Scientist: The target is a DUF2267 domain-containing protein: MSATTVPSVTTVSPATRALTPPSPTTLIPAPPHHPRPHGDDDAWTELVEAVRESGQYTTRSEAERVTRIVLSALGGHVIGDERVDLARALPEEAARVVAGQIPVTRRLTAAEFVESVAARIEGATPATARWDVSSVLSVLPRLIGDDLVTRILTQLPAGYALLFGRADLSPAS
The starting minibinder is: SNEEEMEDLFIRFLRRFLREHPDFSEDRLYDVIRQMAEFFEGDEWRILDSILSNREILRELIEELRREQ

The two are predicted to dock like this:
Amino acid sequence: MSATTVPSVTTVSPATRALTPPSPTTLIPAPPHHPRPHGDDDAWTELVEAVRESGQYTTRSEAERVTRIVLSALGGHVIGDERVDLARALPEEAARVVAGQIPVTRRLTAAEFVESVAARIEGATPATARWDVSSVLSVLPRLIGDDLVTRILTQLPAGYALLFGRADLSPAS
Amino acid sequence: SNEEEMEDLFIRFLRRFLREHPDFSEDRLYDVIRQMAEFFEGDEWRILDSILSNREILRELIEELRREQ
């Protein structure tokens, strides 16, 4: 259980401890009662936490749901070598979400992409969905690298750069 | 109340952008803001457009948000 500076409903997650009664001996760390995924589970957790911070979501559960919805939508829009490279660069859980999508026949504009995400979120408006989309996509450059993001943006209609947290960095004064 | 929600969300977008791009050219910032506004279509865009049409207020907002960095 955690309570921080943000008022929230205290929600107890399912137990993460062994099911057996506690032993009186606590000098040796007990192994987890179930093997926990290694490495990649931590990377997924870090991705979701980065999204939570970026989107200012109150709970990890909300950030995770948004992350899955947005990555699912992105997975339909990236093809070819960039799709493979994206899946390889992501945490395994995120890669499965992306790789499980059937590529769309027509690339949506950035506005249409945001609207497609809004349709998957109860109560969303285009603006709140845009916030959700950018909260996920803008985390990706530090996970998958700027070069791959640039290659992905090249496949997409104009307007996606800001969703990925990129300003159009054309030469400017 | 819709107007207040849209203004708050726009300010959140802009604040996050400026945090992520602390050295971004102010001359180009209007183009970025315009792109952000395109996601607020229909009646929502009209509300946001009234905020954006006052360049002096918008400039002061941008300066305030930069000080927060």
All structures and binding effects here come from prediction, not laboratory measurement.

In the first round, what does the binder swap E20→L do to binding?

Colleague: Predicted binding improves greatly, making this the baseline. In the binder's first helix, E20 has no lasting contact, whereas leucine grazes target S138 and G165. The binder repositions, and its F17 gains G165 and R166. Replacing a charge with a nonpolar group may allow a closer fit.

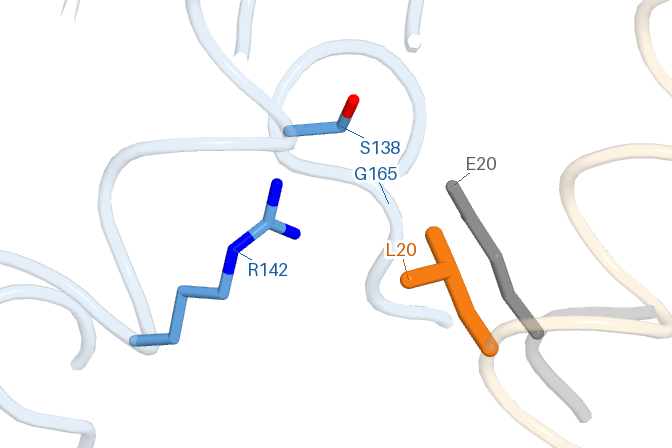
E20→L near target S138, R142 and G165, with the old side chain gray, the new one orange and target residues blue. In every panel, a dashed line is a polar contact in that particular model; some don't hold up in repeat predictions, and the text doesn't count them.

Scientist: Should R16→I, L20→R and F40→V together keep, gain or lose binding?

Colleague: They are likely to lose a great deal, and no reliable complex emerges. In the baseline, first-helix R16 hydrogen-bonds to target S54, S134 and S135, which isoleucine's side chain cannot do. Valine also shrinks loop residue F40, which rests against target A110, A111, R130, L162 and L163, and position 20 is charged again. Any of these could be responsible.

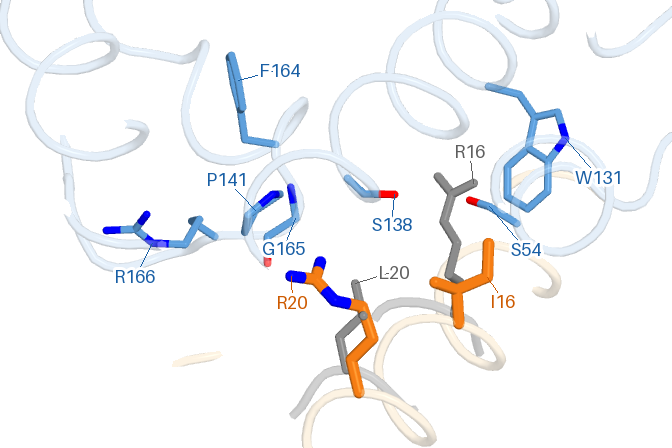
R16→I and L20→R laid onto the earlier pose, near target S54, W131, S138 and G165.

Scientist: Is binding gained or reduced with N2→S, F17→V and F40→M?

Colleague: Sharply reduced in the prediction, with no dependable placement. Binder N2 has no stable contact to lose, so I suspect the two lost rings: F17 against target G165 and R166, and F40 against the largely nonpolar patch around A110.

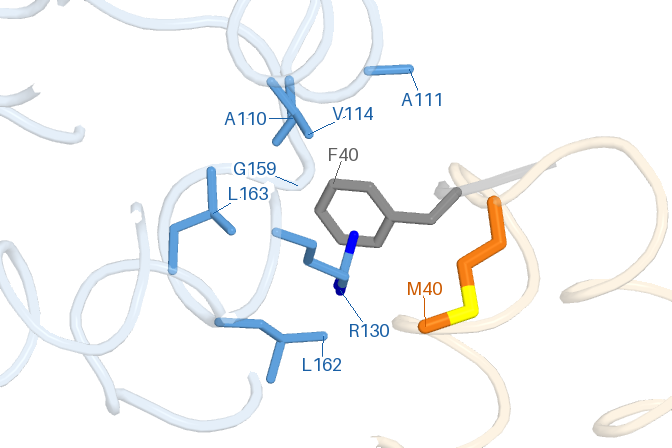
F40→M near target A110, A111, R130, L162 and L163.

Scientist: Any binding penalty from Q35→F?

Colleague: Yes, a predicted penalty. In the binder's second helix, Q35 only brushes target L162, A167 and L169. Phenylalanine lies against G159, L162 and L169, but binder F17 loses G165 and F40 loses L162. The new contacts may come at the expense of better ones.

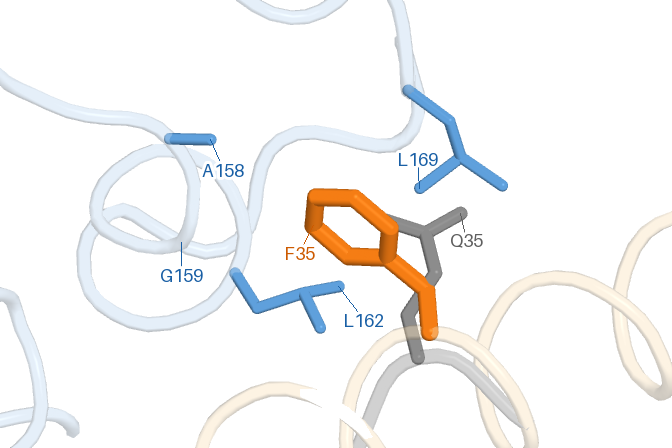
Q35→F, with the old binder laid onto the new pose, near target G159, L162 and L169.

Scientist: True or false: with E5→W, R12→W and F39→M, the binder falls short of the baseline.

Colleague: True, it is predicted to bind far less well, and its position is uncertain. In the baseline's first helix, E5 skims target T125 and T128, and R12 lies against W131. Second-helix F39 meets target A158 and G159. Two bulky tryptophans might crowd the interface, but their effect cannot be separated from losing F39's ring.

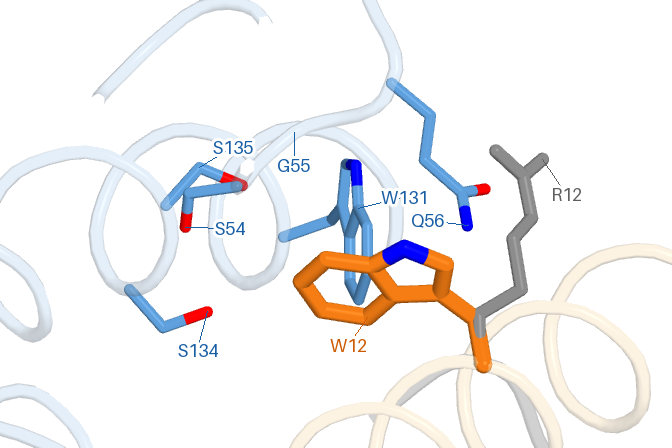
R12→W laid onto the earlier pose, near target S54, Q56 and W131.

Scientist: How does Q35→H change affinity?

Colleague: It probably lowers it. Histidine settles against target L169, while binder F17 loses G165 and R166, and F40 loses A110. Binder E41 also approaches the similarly charged target E115. As with phenylalanine, a ring here seems to disturb contacts elsewhere.

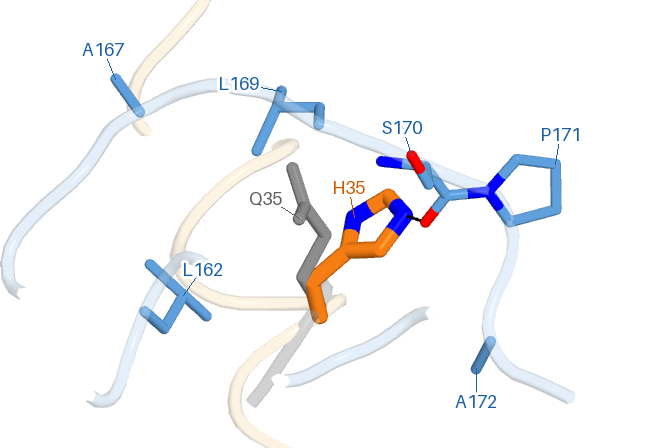
Q35→H near target L162, A167 and L169.

Scientist: Describe the effect of R28→Q on binding.

Colleague: Predicted binding improves, and this becomes the baseline, with L20 retained. Second-helix R28 only grazes target A167, while glutamine rests against L169. A shorter, uncharged side chain plausibly suits that nonpolar neighbour better.

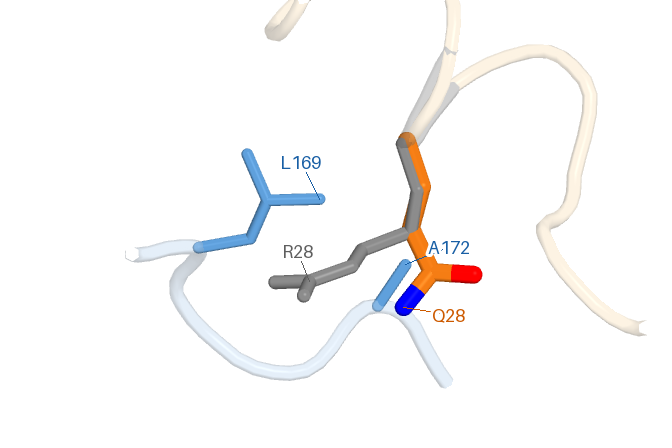
R28→Q, with the old binder laid onto the new pose, near target L169 and A172.

Scientist: Is F17→V alone expected to keep, gain or lose binding?

Colleague: It is likely to lose binding. Phenylalanine reaches target G165 and R166, whereas valine makes no lasting contact, presumably because it is too short. This swap may explain part of the third round's larger drop.

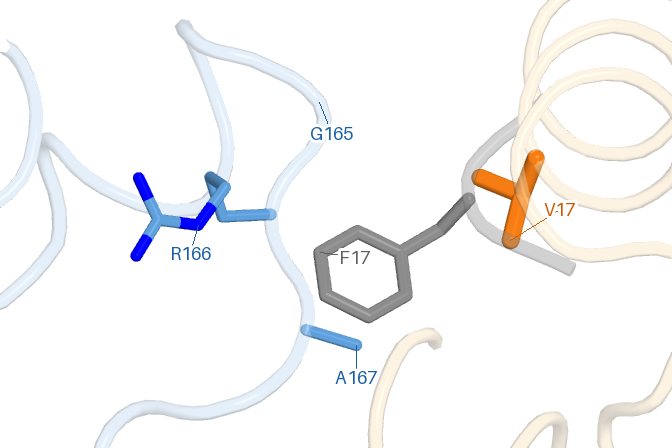
F17→V near target G165, R166 and A167.

Scientist: Does F40→Y gain or reduce binding?

Colleague: Neither, the prediction is about unchanged, so F40 stays. Tyrosine keeps target A110, A111, R130 and L163, loses L162, and hydrogen-bonds to the G159 backbone. Elsewhere, binder Q35 gains a hydrogen bond to the target D168 backbone, while binder F13 loses W131. The gains and losses may cancel.

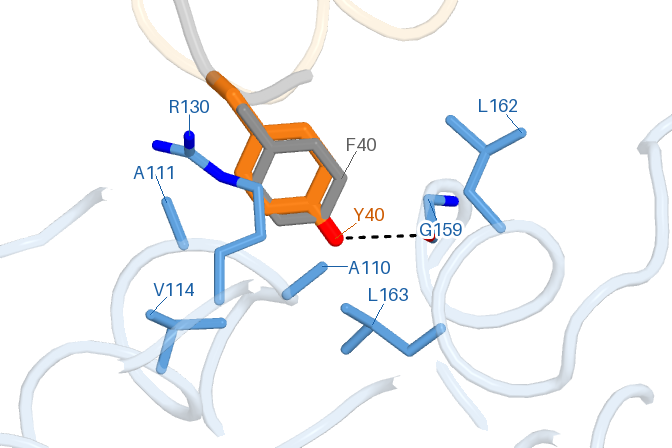
F40→Y near target A110, A111, R130, G159 and L163.

Scientist: Is there a binding penalty from F13→L, F17→W and F39→W?

Colleague: Yes, the model predicts one. First-helix F13 lies against target W131 and S134, but leucine only brushes W131. Binder W17 adds target L162 and A167, and W39 keeps A158 and G159. The binder moves, and its L9 loses target T128. Weaker packing at 13 could outweigh the added contacts, though no swap is isolated.

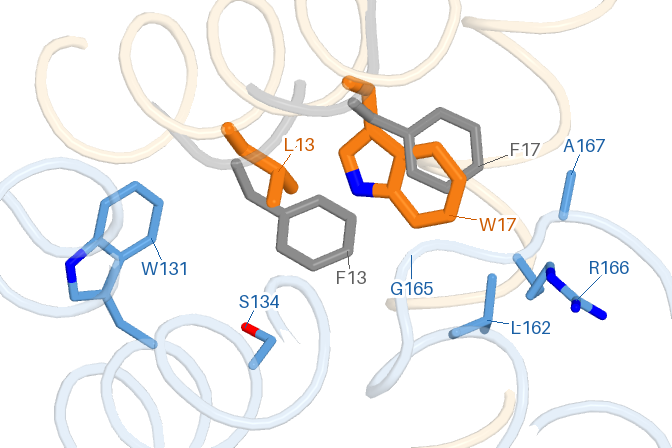
F17→W and F13→L near target W131, S134, L162, G165 and R166.

Scientist: True or false: with E41→K, the binder no longer matches the baseline.

Colleague: False, it is predicted to bind about as well, and the baseline stays. Neither side chain at this loop position contacts the target consistently, which probably explains why reversing the charge matters little.

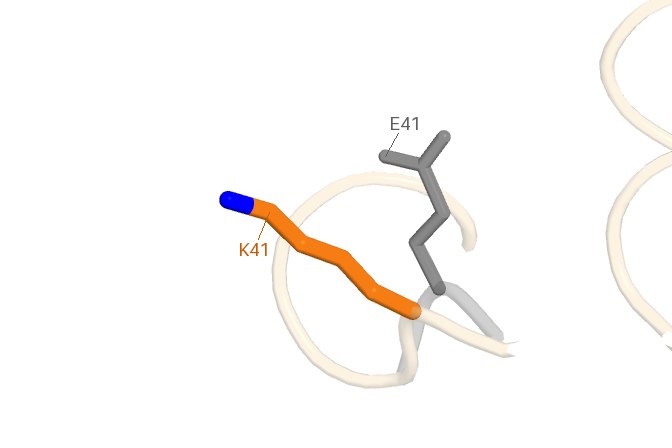
E41→K, with no target residue close enough to be drawn.

Scientist: How do R15→E, R16→Y and V32→A change affinity?

Colleague: They probably lower it greatly. Tyrosine gives up R16's hydrogen bonds to the three target serines and meets A161 and R166 instead as the binder repositions. First-helix position 15 loses its light touch on target V6, and second-helix position 32 trades L169 for a graze of A158. I suspect the lost hydrogen bonds most, but the swaps come together.

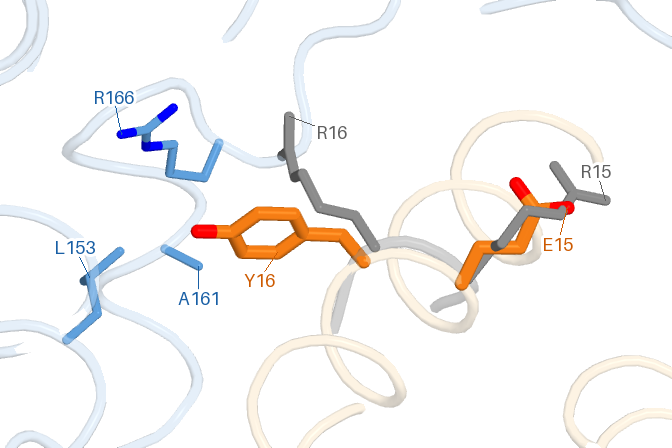
R16→Y and R15→E, with the old binder laid onto the new pose, near target L153, A161 and R166.

Scientist: What is the effect of R16→L, F24→A and E64→R?

Colleague: Predicted binding suffers badly. Leucine keeps target W131 but loses the serine hydrogen bonds, and the binder sits differently. Loop residue F24 covers target A167 and L169, which alanine does not reach. Position 64, in the fourth helix, has no stable contact either way, so the first two swaps are likelier causes.

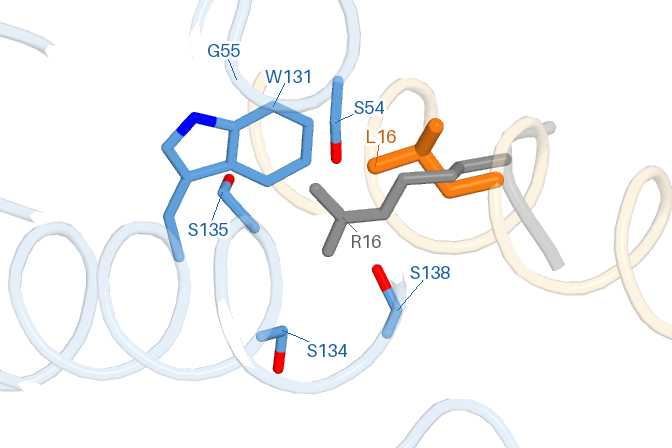
R16→L near target S54, W131, S134 and S135.

Scientist: Should H21→N, M36→D and E41→K keep, gain or lose binding?

Colleague: They are likely to gain binding, and all three join the baseline. Loop residue N21 preserves histidine's hydrogen bond to the target G165 backbone. Second-helix M36 only skims target L162, whereas aspartate rests against it and forms a salt bridge with R130. K41 now grazes the oppositely charged target E115. The binder resettles, its E5 hydrogen-bonding to target T125 and its F39 moving from A158 and G159 to A110. The salt bridge is a plausible cause, especially as E41→K alone changes little, but D36 is never tried alone.

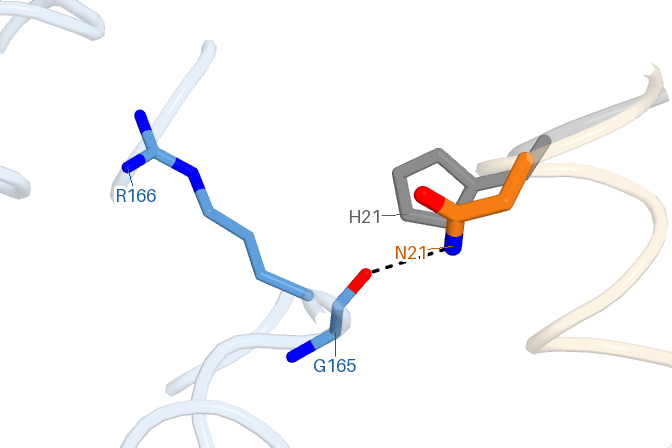
H21→N near target G165 and R166.

Scientist: Is binding gained or reduced with Q35→V?

Colleague: Greatly reduced, by prediction. Glutamine's light contact with target L162 disappears, binder F24 loses L169, and binder F40 and E44 lose P126. Valine is less suited to helices, but the slight contact at 35 does not itself explain so large a drop.

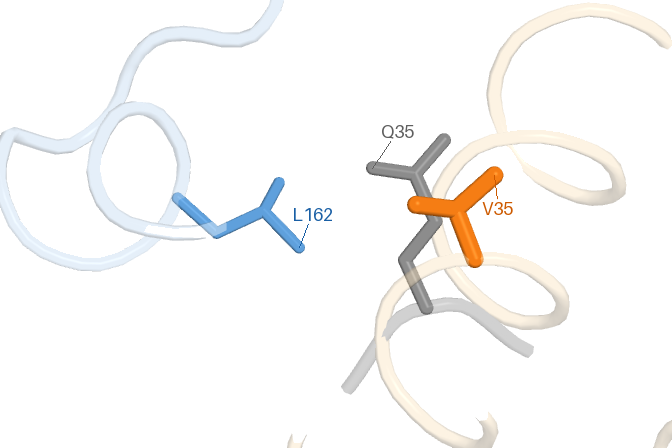
Q35→V near target L162.

Scientist: Which design is best overall?

Colleague: The one carrying E20→L, H21→N, R28→Q, M36→D and E41→K. It has a confidently modelled interface and is predicted to bind far better than the start: SNEEEMEDLFIRFLRRFLRLNPDFSEDQLYDVIRQDAEFFKGDEWRILDSILSNREILRELIEELRREQ

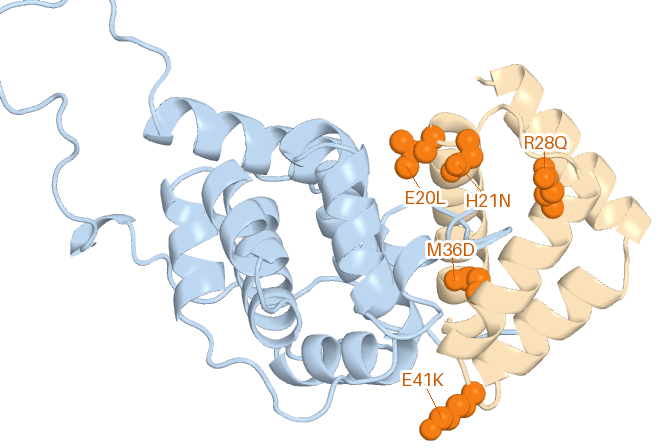
The final complex, with the target pale blue, the binder pale orange and side chains that differ from the start as orange spheres.

Scientist: What does this target want from a binder?

Colleague: The predictions favor arginine at binder position 16, hydrogen-bonding to target S54, S134 and S135, with binder L9, R12 and F13 gathered around target W131. They favor aromatic rings at 17 against target G165 and R166, at 24 against A167 and L169, at 39 against A110, A111, V114 and L163, and at 40 beside P126, A127 and R130. Tyrosine serves about as well at 40 in the earlier pose.

Around these, they favor leucine at 20, a hydrogen-bond donor at 21 for the target G165 backbone, uncharged glutamine at 28 and, more tentatively, aspartate at 36 facing target R130. They argue against shrinking F17 or replacing Q35 with a ring or valine. Replacing R16 also looks risky, though that evidence comes only from combined swaps.